Nanobody design against a Fusobacteriaceae nucleotidyltransferase domain-containing protein

Target sequence: MINLNKLEEAKNRLVKEFSPKKIYIFGSYAWGEPNEDSDLDIMVLTKDCKNKIIEMRRGIKALRGIGFPKDIIVESEMEFKKNSKIENRIESDILERGYLIYENTN

Starting nanobody, numbered sequentially: EVQLVESGGGLVQPGGSLRLSCAASGRTSSIIGMAWFRQAPGQEREFVAGINLQSGSPLYADSVRGRFTNSRDNSKNTLYLQMNSLRAEDTAVYYCAAMTVDRYSDGTTSSLSNYWGQGTLVTVSS

In silico complex, binder last:
């Protein structure tokens, strides 16, 4: 089981960095024990995401020193919704098996 | 806060069946997922089966796929685990777990928590 204190801290850092619309966690790590080859996957949905590589690097920097293995994807909410309608995309997998852990409804 | 109480464990012969129950109480509206874990003596706790309460999707460990089935009473906060074709290696203490996300009045989520039951013993022995 992932250490939820560290996940909560990661969520708080990402909220501060991105002011996101939503944050999902997904992948086998979400419930299972991590192993040497697995990471917790985090999807950050923003209003705009013009350069996904730059935004991913912002996320990695924001979580530096957090103390658990993770992968971060940053994507616009519009792109996520569009891609989630396509079978075998990570976005559709997230809607089926991921957990929404943060949502800004304002 | 959420409380979880497991029941239904017992002694069963190989090839037999048991049905476990996990009753959730307290702030159950904040639960976003529930799962079963098990721990055999001298081993690490391992995931068995879960259900995503946001999507309704079940998830199973490979070792139990096709033999164990999650189900939930939609009107109650009770998770069931139907265990069929039981084997000696299924012997363990089975734990129920819940993941919660609390929401504040401003519409944002504020905290992520796990809750665990006390466990129920399943023994598969001839």
């Amino acid at each position: 089981m992932i250490n939820l204190n560290k996940l909560e801290e990661a969520k708080n850092r990402l909220v501060k960095e991105f002011s996101p619309k939503k944050i999902y966690i997904f992948g086998s790590y979400a419930w299972g024990e991590p192993n040497e080859d697995s990471d917790l996957d985090i999807m950050v949905l923003t209003k705009d995401c013009k350069n996904k590589i730059i935004e991913m690097r912002r996320g990695i920097k924001a979580l530096r020193g957090i103390g658990f293995p993770k992968d971060i994807i940053v994507e616009s909410e519009m792109e996520f919704k569009k891609n989630s309608k396509i079978e075998n995309r990570i976005e559709s997998d997230i809607l089926e098996r991921g957990y929404l852990i943060y949502e800004n409804t304002n | 806060e959420v409380q979880l109480v497991e029941s239904g464990g017992g002694l069963v012969q190989p090839g037999g069946s048991l049905r476990l129950s996990c009753a959730a109480s307290g702030r159950t509206s904040s639960i976003i997922g529930m799962a079963w874990f098990r721990q055999a003596p001298g081993q690490e706790r391992e995931f068995v089966a879960g259900i995503n309460l946001q999507s309704g999707s079940p998830l199973y460990a490979d070792s139990v796929r096709g033999r164990f089935t999650n189900s939930r009473d939609n009107s109650k906060n009770t998770l069931y685990l139907q265990m069929n074709s039981l084997r000696a290696e299924d012997t363990a203490v089975y734990y129920c777990a819940a993941m919660t996300v609390d929401r504040y009045s401003d519409g944002t989520t504020s905290s992520l928590s796990n809750y665990w039951g006390q466990g129920t013993l399943v023994t598969v022995s001839s």

All structures and effects on binding below came from computational prediction, and none was confirmed by experiment.

Candidate 1, G33V/A35V/N52M/T108W, was predicted to be severely damaging, so the starting design remained the parent. In CDR1, A35 had rested against target W31, while N52 in CDR2 had hydrogen-bonded to the backbone of target G98. Methionine cannot replace that bond, and every change added bulk, but with no reliable complex the cause could not be isolated.

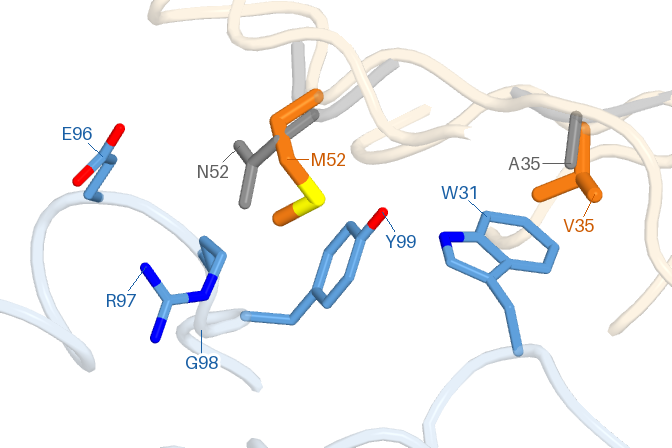
N52M and A35V overlaid on the parent's pose near target W31, G98 and Y99, with old side chains gray, new ones orange and target residues blue. Dashes in these pictures mark polar contacts in a single prediction; some don't hold up in repeat predictions, and the text doesn't count them.

Candidate 2 carried S57F in CDR2 and was expected to reduce affinity. Serine had hydrogen-bonded to the backbone of target E96, whereas phenylalanine lay against E96 and R97 without that bond. A large aromatic ring may have suited this charged helical patch poorly.

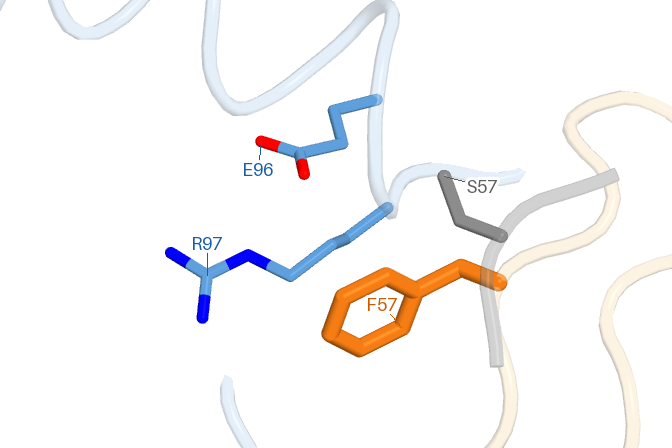
S57F beside target E96 and R97.

Candidate 3, S111A in CDR3, was predicted to be tolerated, with no real gain, and was not kept. Both side chains only grazed target E8 and K11, suggesting that the hydroxyl contributed little.

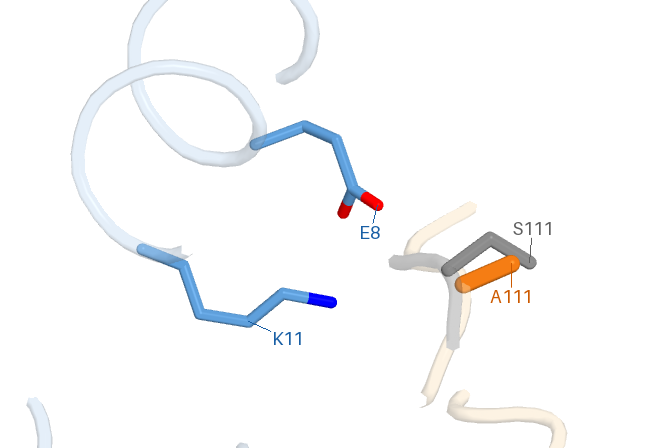
S111A beside target E8 and K11.

With S113P in CDR3, candidate 4 was predicted to bind far more weakly. Serine had only brushed target L4, so its contacts did not explain the loss of a credible pose. Proline may have distorted the backbone beside binder L112, which lay against the target's first helix.

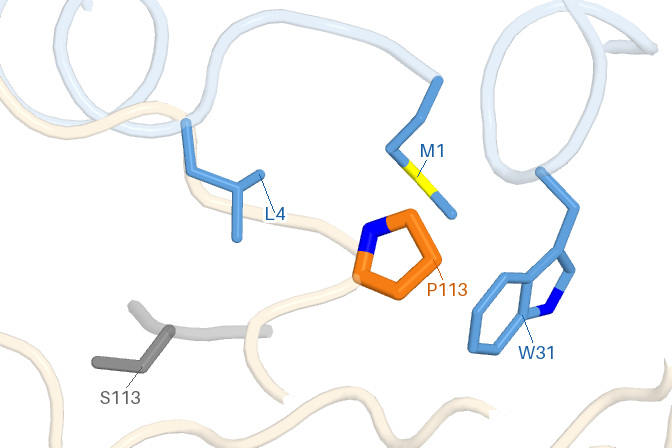
S113P overlaid on the parent's pose near target M1, L4 and W31.

Candidate 5 introduced Q54Y in CDR2, which was expected to reduce affinity sharply. Glutamine had touched target L100 and hydrogen-bonded to its backbone. The variant had no dependable pose, perhaps because a rigid ring fitted badly against this strand.

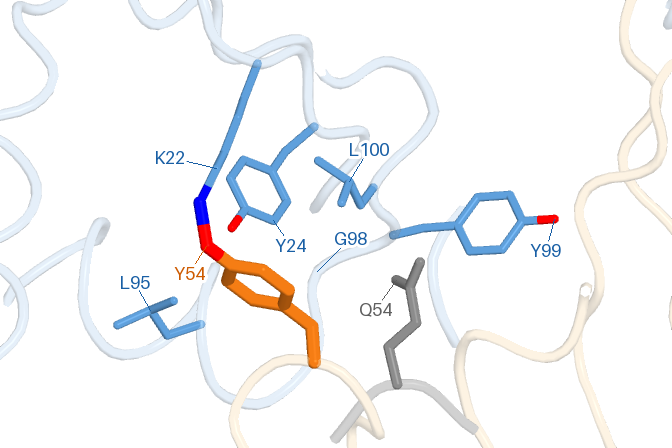
Q54Y near target L95, G98, Y99 and L100.

Candidate 6, Q54L/D106A/T109K/L112E, was predicted to be highly damaging and could not be placed reliably on the target. It removed the glutamine amide and put a charge where L112 had met target L7 and I101. Glutamate seemed ill suited to that hydrophobic surface, although the changes were not tested separately.

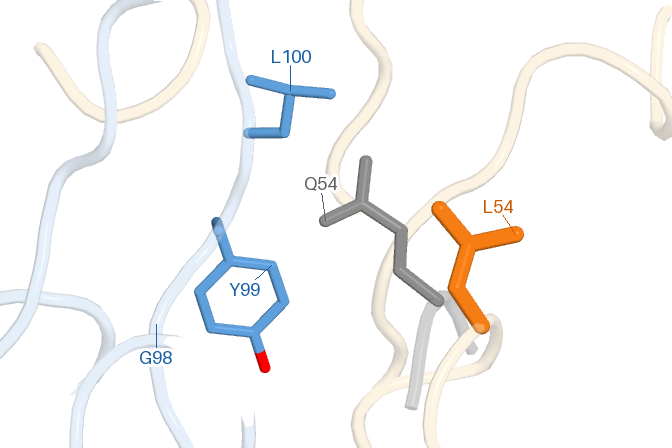
Q54L overlaid on the parent's pose near target G98, Y99 and L100.

For candidate 7, I32W in CDR1, the prediction was much weaker binding. Isoleucine had sat against target Y99. No convincing complex formed with tryptophan, which was probably too large for the space.

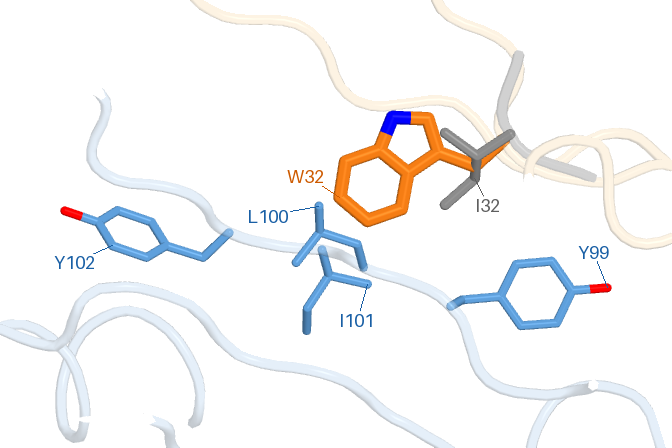
I32W overlaid on the parent's pose near target Y99 to Y102.

Candidate 8 combined L112I/N114G in CDR3, was expected to enhance affinity, and became the parent. Isoleucine preserved the packing on target L7 and I101 and the backbone hydrogen bond to E8. Glycine gave up asparagine's packing on target M1 and L4. Elsewhere, binder R103 gained a salt bridge to target E103, and binder T109 gained hydrogen bonds to that residue's backbone. The loop may have settled more favorably along the target strand, though neither change could be credited alone.

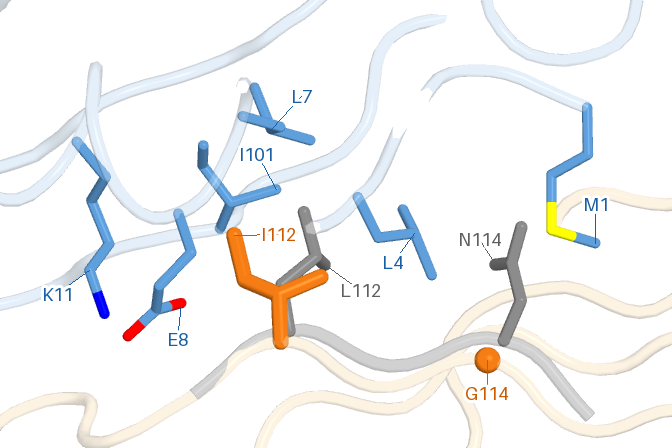
L112I and N114G near target M1, L4, L7, E8 and I101.

M99L in CDR3, candidate 9, was predicted to bind more tightly and was carried forward. Leucine touched the same target residues as methionine, W31 and Y99, so no new partner explained the gain. Its branched, less flexible side chain may have fitted these aromatic rings better.

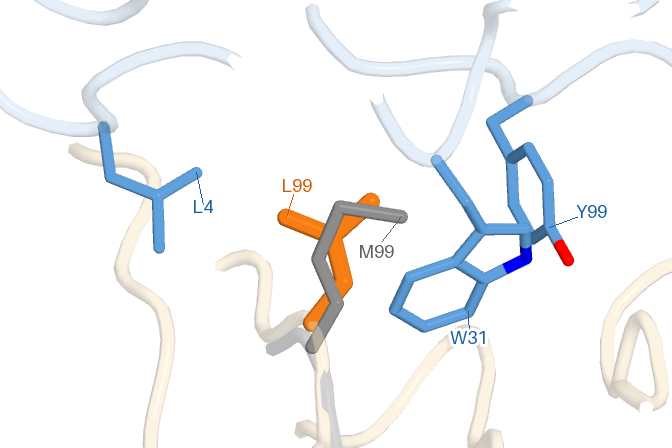
M99L near target L4, W31 and Y99.

Candidate 10, I32L/L53V/S57V/S105P, was predicted to be advantageous and became the next parent. L32 reached target I101 as well as Y99. V57 lost serine's hydrogen bond but lay against target E96 and R97, and binder N52 now also touched E96. Positions 53 and 105 made no lasting contact before or after. Broader packing may have driven the gain, which came despite binder Q54 losing its hold on target L100. That hydrogen bond therefore appeared dispensable here.

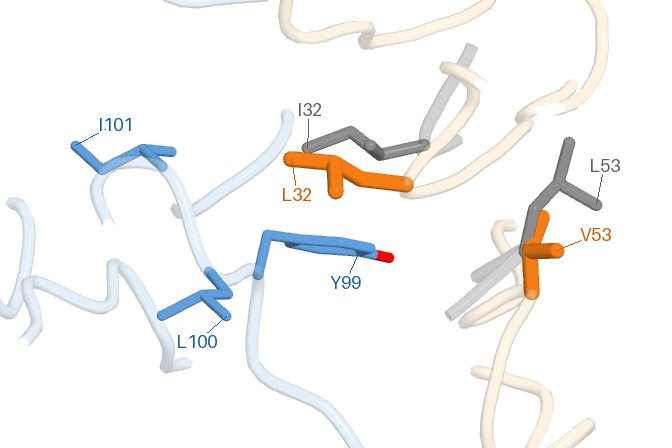
I32L and L53V near target Y99, L100 and I101.

Candidate 11, L32I/V57S/L99M/G114I, was expected to reduce affinity greatly and gave no trustworthy pose. The first three changes undid substitutions facing target Y99, E96 and W31, but restored residues that earlier parents had accommodated. Suspicion therefore fell on the new isoleucine at 114, near target L4, although it was not tested alone.

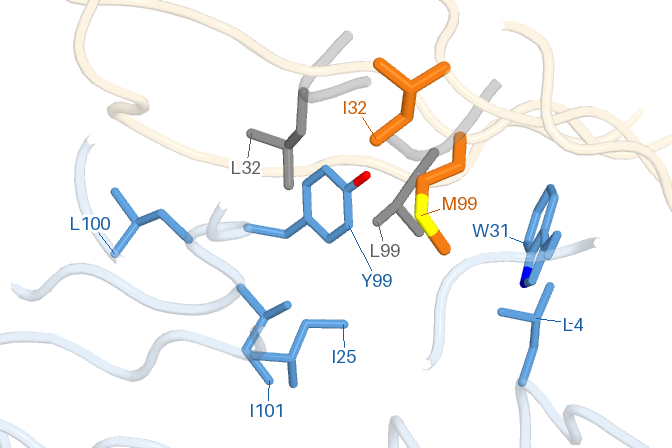
L99M and L32I near target W31, Y99 and I101.

The pair T109V/I112S in candidate 12 was predicted to be very damaging. In the parent, T109 had touched target Y102 and bonded to the E103 backbone, while I112 covered target L7, K11 and I101. Valine lacks the hydroxyl and serine lacks the hydrophobic bulk, so either loss could explain why no reliable complex emerged.

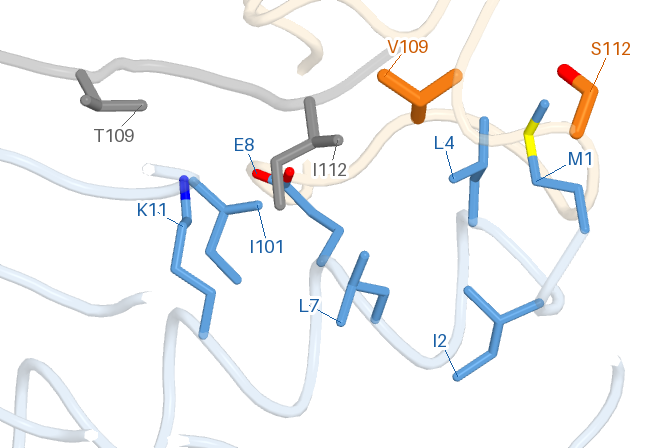
I112S and T109V overlaid on the parent's pose near target L7, E8, K11 and I101.

Candidate 13 carried L32W/A35S in CDR1 and was predicted to bind much more weakly, with its placement uncertain. Tryptophan replaced the leucine against target Y99 and I101, and serine brought a polar group beside target W31. Given candidate 7, crowding at position 32 was the likelier cause.

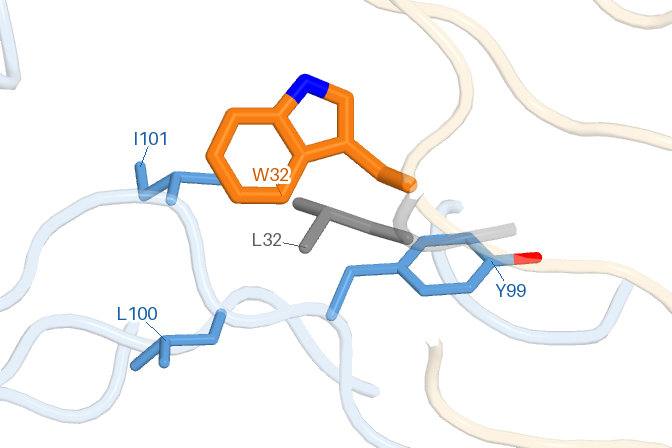
L32W near target Y99, L100 and I101.

A97G/D106R in CDR3, candidate 14, was expected to reduce affinity markedly and yielded no credible pose. A97 had only skimmed target M1 and W31, while D106 had hydrogen-bonded to target T105 and N106. A long, positive arginine may have disrupted those bonds, or glycine may have loosened the base of the loop.

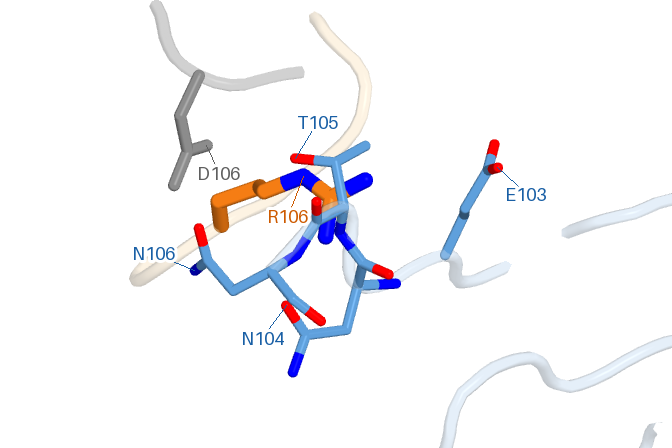
D106R overlaid on the parent's pose near target E103 to N106.

Candidate 15, G33Y/G50N/S111Y/I112L, was predicted to be strongly damaging and lacked a dependable pose. Leucine at 112 had been accommodated earlier, making the other changes more suspect. They enlarged both glycines near target W31 and the serine near target E8 and K11, where light contact need not have meant spare room.

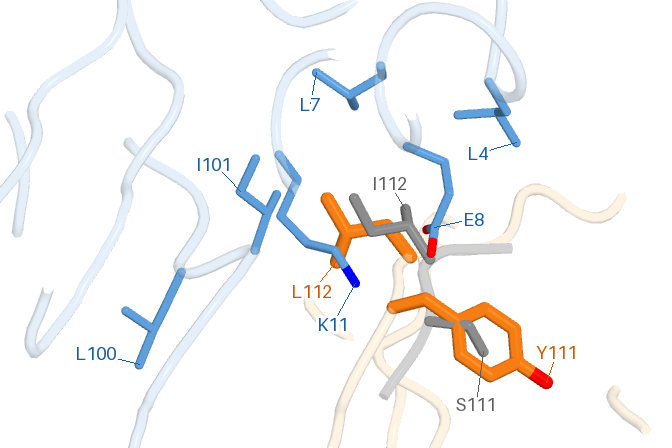
I112L and S111Y overlaid on the parent's pose near target L7, E8, K11 and I101.

With L32V/A97G/L99Y/G114Y, candidate 16 was predicted to bind far more weakly. It shortened the side chain against target Y99 and I101, trimmed the loop base, and put tyrosines near target W31 and L4. Crowding was plausible, but no reliable complex was available to distinguish the effects.

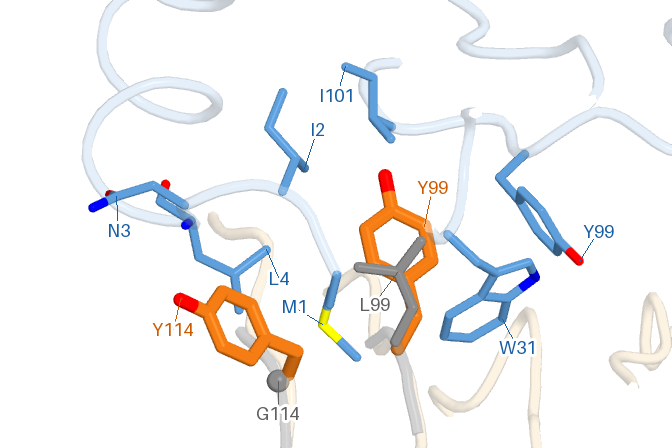
L99Y and G114Y overlaid on the parent's pose near target L4, W31 and Y99.

Candidate 17, V57S in CDR2, was predicted to be tolerated, leaving affinity about unchanged, and was not adopted. Serine hydrogen-bonded to target E96, while valine's contact with target R97 and the packing of binder N52 on E96 disappeared. The exchange seemed even, suggesting that S57V had contributed little to candidate 10 and that phenylalanine's problem had been its size.

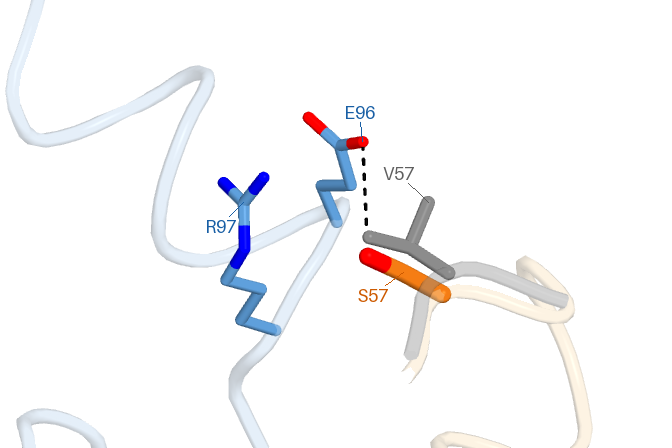
V57S beside target E96 and R97.

The best design was candidate 10, which carried I32L/L53V/S57V/M99L/S105P/L112I/N114G relative to the start. It was predicted to bind far more tightly than the starting nanobody, with a confidently modelled interface.

Final sequence: EVQLVESGGGLVQPGGSLRLSCAASGRTSSILGMAWFRQAPGQEREFVAGINVQSGVPLYADSVRGRFTNSRDNSKNTLYLQMNSLRAEDTAVYYCAALTVDRYPDGTTSSISGYWGQGTLVTVSS

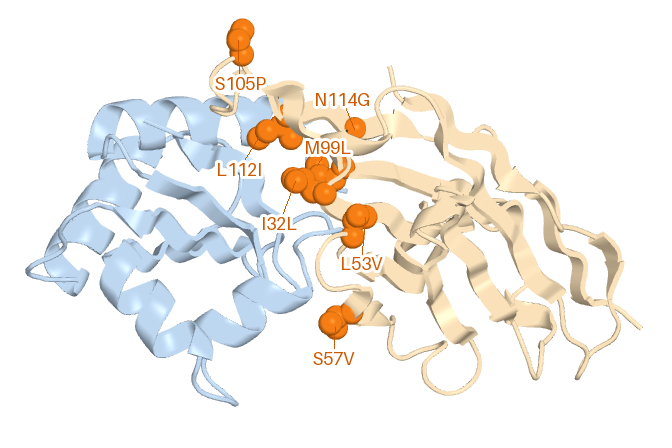
The final complex, with the target pale blue, the binder pale orange and side chains differing from the start as orange spheres.

For this target, the predictions favored medium-sized aliphatic side chains on the hydrophobic surfaces: leucine at binder 32 against target Y99 and I101, leucine at 99 against target W31 and Y99, and isoleucine at 112 against target L7, K11 and I101. Binder A35, F37 and F47 surrounded target W31, while F37 and W116 covered target M1.

Polar groups held the target's backbone and its C-terminal end in the favored model. Binder N52 and S55 bonded to the backbones of target G98 and E96, and binder R103 paired with target E103. Binder D106, T108 and T109 hydrogen-bonded along target E103 to N106, and the backbones of binder S110 and I112 bonded to target K11 and E8. Position 57 accepted serine or valine, position 111 accepted serine or alanine, and the best design had glycine at 114.

The predictions argued against tryptophan at binder 32, tyrosine at 54, phenylalanine at 57 and proline at 113. Less certainly, since they appeared only in combinations, they also disfavored polar side chains at 112, bulky ones at 114, and larger residues around target W31.